Fitting a minibinder to a bacterial protein surface

A site that mixes greasy side chains with charged and polar ones poses a double problem: a binder must cover the hydrophobic surface while replacing the hydrogen bonds that polar groups lose when water leaves. Here such a site spans helix, strand and loop on a bacterial putative restriction endonuclease domain-containing protein. Every structure and binding change below is a computational prediction, not an observation.

The target sequence is: MVTETTTTPKSSIIYPESDGQPMADNTKQFRWIVTIQGGIDSLFKDDPNVFVAGDLLWYPVEGNNKLRVAPDVMVAFGRPKGDRGSYLQWKEDNIPPQVVFEVWSPGNTLSEMTKKLEFYQRYGVEEYYLYDPDKIDLVGWIRNENQLTSIETINGWVSPRLGVRFELSEEGLELYRPDGRKFSTYLQVETQRQQAEERANRLAEKLRELGIDPDAM

The starting minibinder, 67 residues long, is: MNLSFEETEAIYKAILEGTNAFIAVGLENPDLSEEADEFYVDRLWKLAYLKRFFNDYKDKNYPELVQ

A model of the two together, with the target as the first chain:
């Protein structure tokens, strides 16, 4: 494999959990990322073996810490829920994320988009969806053997892995659960953010009860 | 606009070919100038819009021939 030319011992290789990039480039992009991630996570809340993440670095190959991508939303069926610092595929039974969403922003380039398409095709992604919230347009790719091929009719498409139906109109993108309900708006996702903040505050309180200063960590 | 089914299909096919060509430009040219990159990105999204537009036109005007 040409991509694995490093001589560094694998036990000494550091896999950064951040690439220095912001989680989102603007508020509209952020709202869509949260809507998509939150809706998928909610859809599979009772399945302990569906891992959903936003802006998490994915390393597909051990020994190569430069070969990585952070999908806006990634879904890995067959992997347990739970926090990760990054998605180290060799520690995930070598199971790649199968579904990826990217939300386009004005700062994104053709090179970035096509490199991501090539990356996702090479490393086993089965469904790749790219949404531009400014143009209100969606393109998608579905795996056919070893290649991601363009989805011809995206309006009304049903994700094979998610069971989610995509509807695109002049008013925007709508995602429908298998039971016909729409994904939550970003306002409903704000409740989830507040709950996460409450959990962080409770943890800090518990650490103080144990004599640990959470601000020193 | 009064396009035949055959004309609509020809336009749709051309849109698909153009889309694939612009994706290929991105794959083959990692060092595009900012101006060239913006040109192809703009065209790629316009093609995505036109793809949807002509697919809808076909569905509305030739429902027996679609699906």

Each round makes one mutation in the running best, initially this starting design, which has no reliably predicted position on the target.

What does Asn55Ser do in the binder's second helix? Predicted affinity rises, and the variant becomes the running best. The binder now settles into a defined position, with Ser55 hydrogen-bonding to target Thr153 and the backbone of Glu152. The smaller side chain may fit this loop better, though there are no trustworthy asparagine contacts to compare.

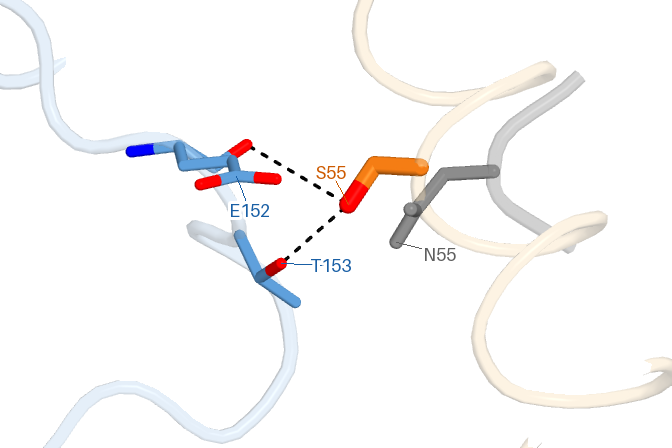
Asn55Ser, with the old side chain in gray, the new one in orange, and target Glu152 and Thr153 in blue. Dashes in these pictures mark polar contacts in a single prediction; some don't hold up in repeat predictions, and the text doesn't count them.

How does Ala48Lys fare in the same helix? It is predicted to weaken binding greatly, so alanine stays. Ala48 only brushes target Asp137 and Val139, and with lysine the binder cannot be placed reliably. Although a nearby acid could attract lysine, there is probably too little room.

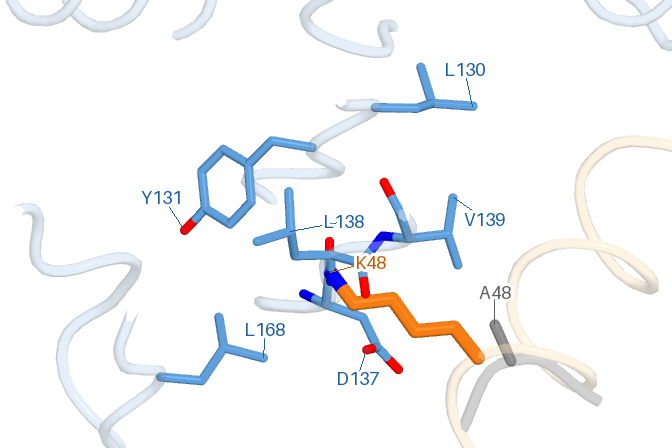
Ala48Lys laid onto the earlier pose, near target Leu130, Asp137 and Val139.

What happens when Arg52Lys exchanges one positive side chain for another, a turn further on? Predicted affinity is far lower, and arginine is retained. Arg52 forms a salt bridge with target Asp137 and rests against Leu168, whereas the lysine variant yields no dependable complex. Arginine's reach and flat guanidinium group may matter as much as its charge.

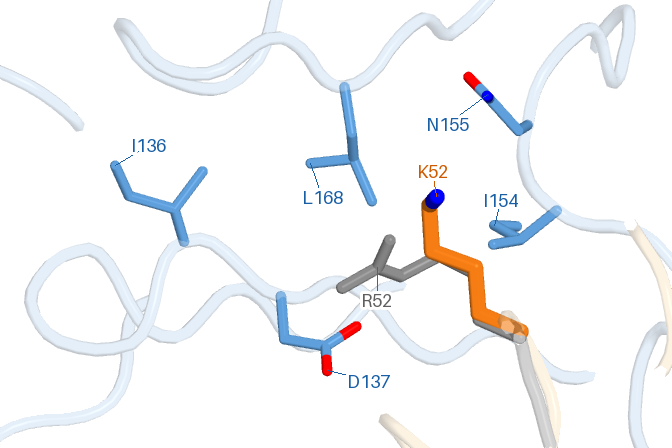
Arg52Lys laid onto the earlier pose, beside target Asp137 and Leu168.

In the first helix, what comes of Ile23Val? The mutation is expected to hurt and is dropped. Ile23 lies against Thr114 and Leu117 of the target's helix, and with valine the docking becomes uncertain. Removing a carbon plausibly loosens that fit.

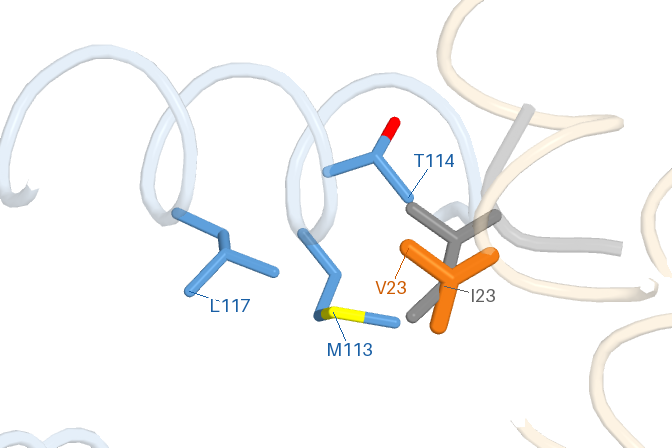
Ile23Val beside target Met113, Thr114 and Leu117.

Back on the second helix, what is the effect of Lys51Leu? Predicted affinity falls steeply, so lysine remains. Lys51 hydrogen-bonds to target Ser150 and the backbone of Ile151. A leucine side chain can do neither, which may explain why this variant finds no clear position.

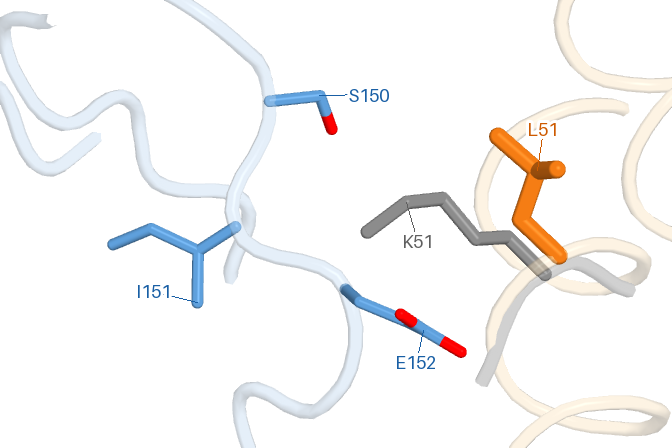
Lys51Leu laid onto the earlier pose, with target Ser150, Ile151 and Glu152.

Does Trp45Lys, also in the second helix, help or hurt? It is expected to hurt badly and is set aside. Trp45 nestles among target Trp104, Leu130, Asp132, Lys135, Asp137 and Val139, while the lysine variant has no convincing placement. A thin, charged chain presumably cannot cover the surface that the broad indole ring does.

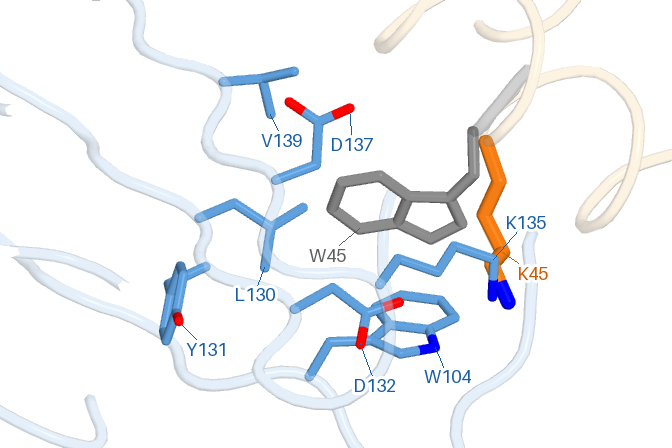
Trp45Lys laid onto the earlier pose, among target Trp104, Leu130, Asp132, Lys135, Asp137 and Val139.

What about Pro30Trp, in the loop between the binder's helices? Predicted affinity drops sharply, and proline keeps its place. Pro30 grazes target Ser111 and Lys115, and with tryptophan the complex is poorly defined. Such light contacts do not explain the loss, though added bulk or an altered loop shape might.

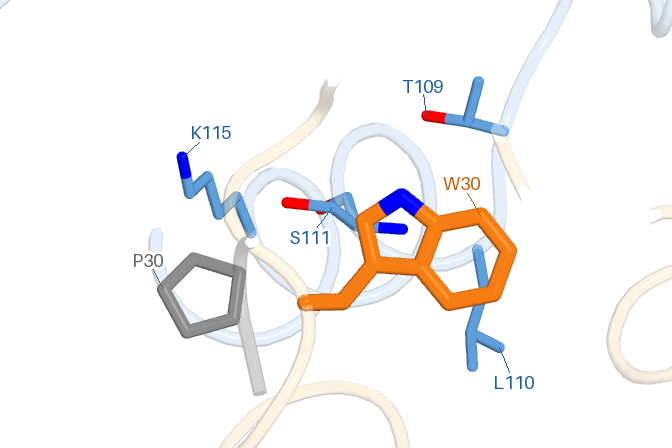
Pro30Trp laid onto the earlier pose, near target Ser111 and Lys115.

Returning to the second helix, how does Trp45Arg compare with the running best? Its predicted affinity is much lower, so tryptophan stays. No reliable arrangement replaces the ring's contacts around target Trp104, Leu130 and Val139. With both lysine and arginine faring poorly, this patch appears to favor a large hydrophobic face over a partner for its aspartates.

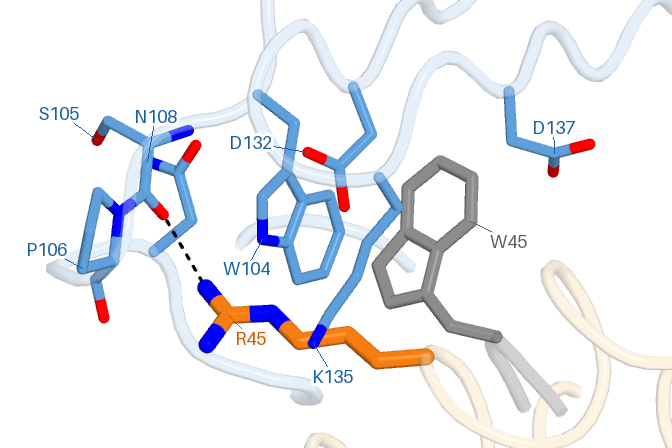
Trp45Arg with target Trp104, Asp132, Lys135 and Asp137.

What follows from Tyr12Leu in the first helix? It is predicted to strengthen binding greatly and joins the running best. Tyr12 touches target Glu152 and hydrogen-bonds to its backbone. Leucine keeps the contact without that bond, while binder Asp56 gains a hydrogen bond to target Asn155. The smaller residue may let the binder sit better along this loop.

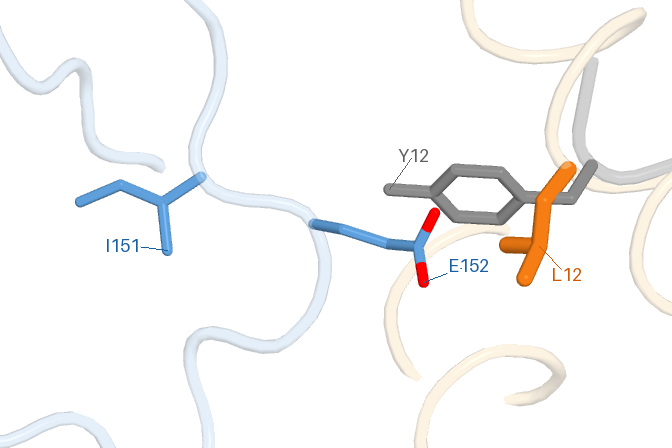
Tyr12Leu beside target Ile151 and Glu152.

Further along that helix, how does Gly26Gln turn out? Predicted affinity falls a long way, and glycine is kept. Gly26 makes glancing contact with target Leu110, Ser111 and Thr114, and glutamine leaves the binder's position unresolved. The helices probably pass too closely here to admit a long side chain.

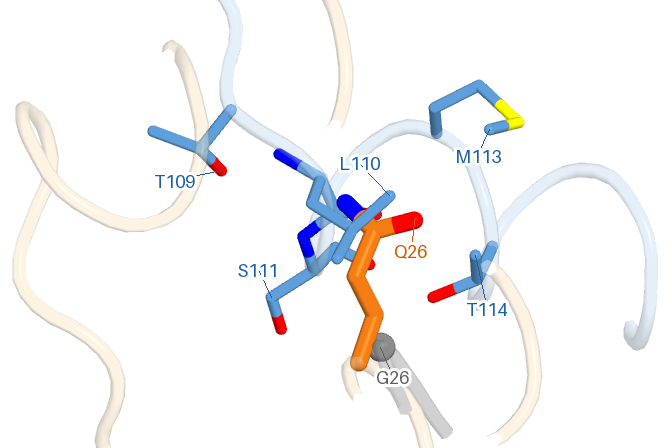
Gly26Gln laid onto the earlier pose, near target Leu110, Ser111 and Thr114.

What does Leu44Phe change in the second helix? Predicted affinity is higher, and the mutation is carried forward. Leucine only skims target Leu110 and Met113, but phenylalanine presses against Met113, Leu130 and Val139. The backbone of binder Leu27 also gains a hydrogen bond to target Thr114. The ring seems to fill hydrophobic space between the target's helix and strands.

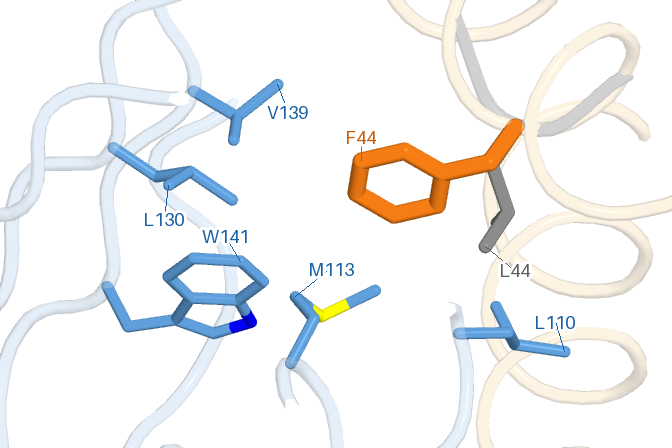
Leu44Phe among target Leu110, Met113, Leu130, Val139 and Trp141.

And Phe22Val, in the first helix? This is expected to help, and it enters the running best. Phenylalanine makes only faint contact with target Leu110, whereas valine sits snugly against it. A compact, branched shape apparently suits this spot better than a ring.

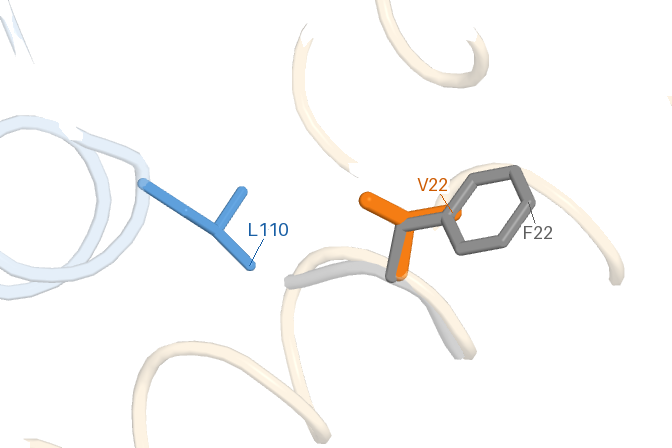
Phe22Val next to target Leu110.

Where does Leu12Phe, in the same helix, leave the design? Predicted affinity falls, so leucine is retained. Both residues contact target Glu152, but binder Asp56 loses its hydrogen bond to target Asn155. Binder Ser55 also trades its packing against target Glu152 and Thr153 for a hydrogen bond to Thr153. As with tyrosine, a ring here may shift the neighboring helix.

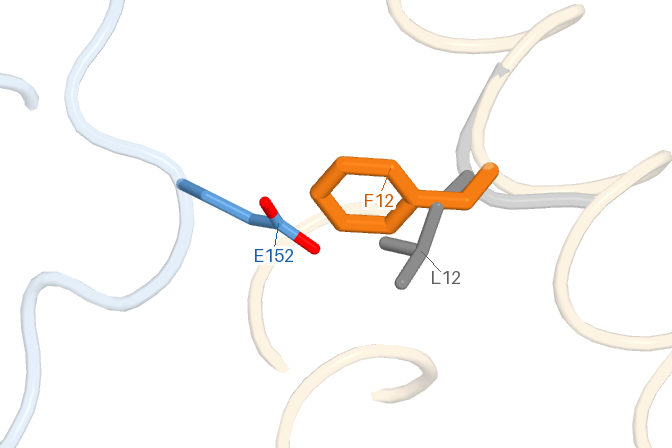
Leu12Phe next to target Glu152.

What is the result of Ala10Lys, two residues earlier? Predicted affinity is essentially unchanged, and the running best keeps alanine. Neither side chain makes lasting contact with the target, which is probably why the added length and charge matter little.

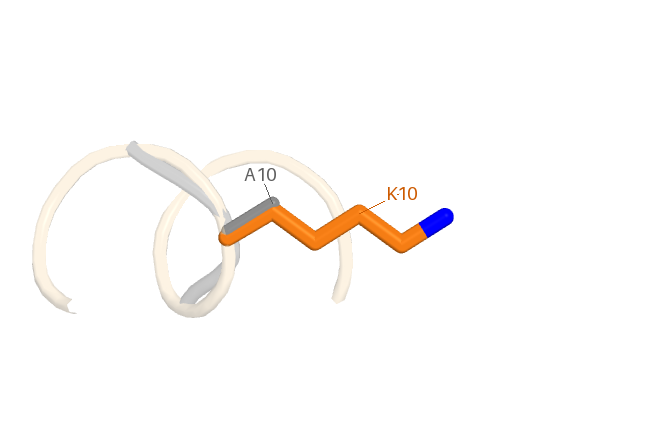
Ala10Lys, with no target residue close enough to be drawn.

How does the design respond to Ser55Ala in the second helix? Predicted affinity holds about level, and serine stays. Alanine gives up the hydrogen bond to the backbone of target Glu152 but still lies against Glu152 and Thr153. This suggests that serine's advantage over asparagine owes more to small size than to its hydroxyl.

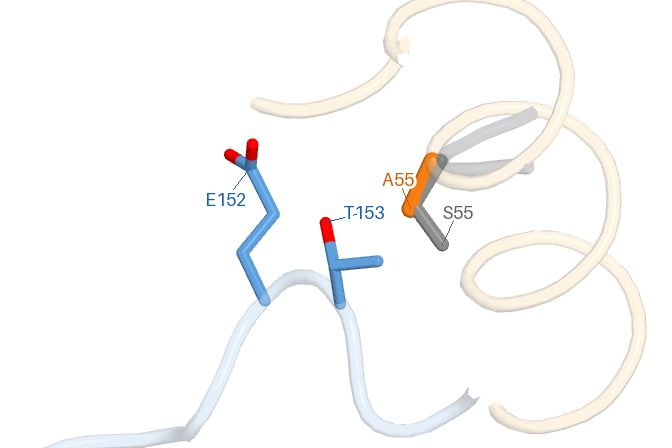
Ser55Ala beside target Glu152 and Thr153.

The best design overall carries Tyr12Leu, Phe22Val, Leu44Phe and Asn55Ser, and its predicted affinity is far higher than that of the start. Its sequence is: MNLSFEETEAILKAILEGTNAVIAVGLENPDLSEEADEFYVDRFWKLAYLKRFFSDYKDKNYPELVQ

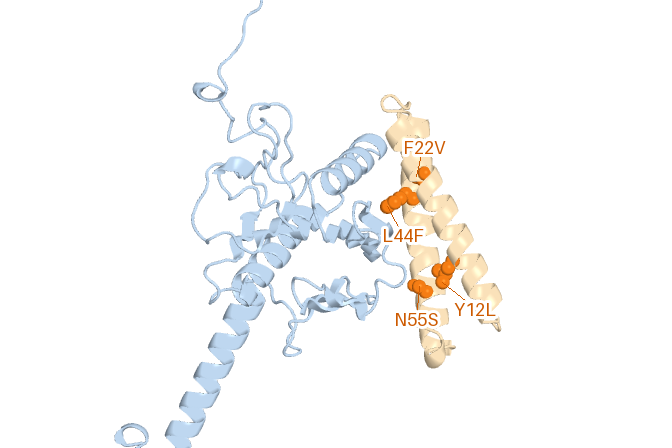
The final complex, with the target in pale blue, the binder in pale orange, and side chains that differ from the start as orange spheres.

Against this target, the predictions favor an aromatic center on the binder's second helix. Phe44 covers target Met113, Leu130, Val139 and Trp141, and Trp45 spans the patch from Trp104 to Val139. On the first helix they favor branched aliphatic residues, with Val22 against target Leu110, Ile23 against Thr114 and Leu117, and Leu12 against Glu152.

Beside that center, the favored polar pairings are binder Arg52 with target Asp137, and binder Lys51 with target Ser150 and the Ile151 backbone. The bond from binder Asp56 to target Asn155 accompanies the better designs, though no mutation tests it directly. Small residues suit binder positions 26, 48 and 55, and proline is preferred over tryptophan at 30.

The predictions argue against long side chains at binder positions 26 and 48, rings at 12 and 22, positive charge at 45, and leucine at 51. They also disfavor seemingly conservative swaps at Ile23 and Arg52, where exact shape and reach appear to count.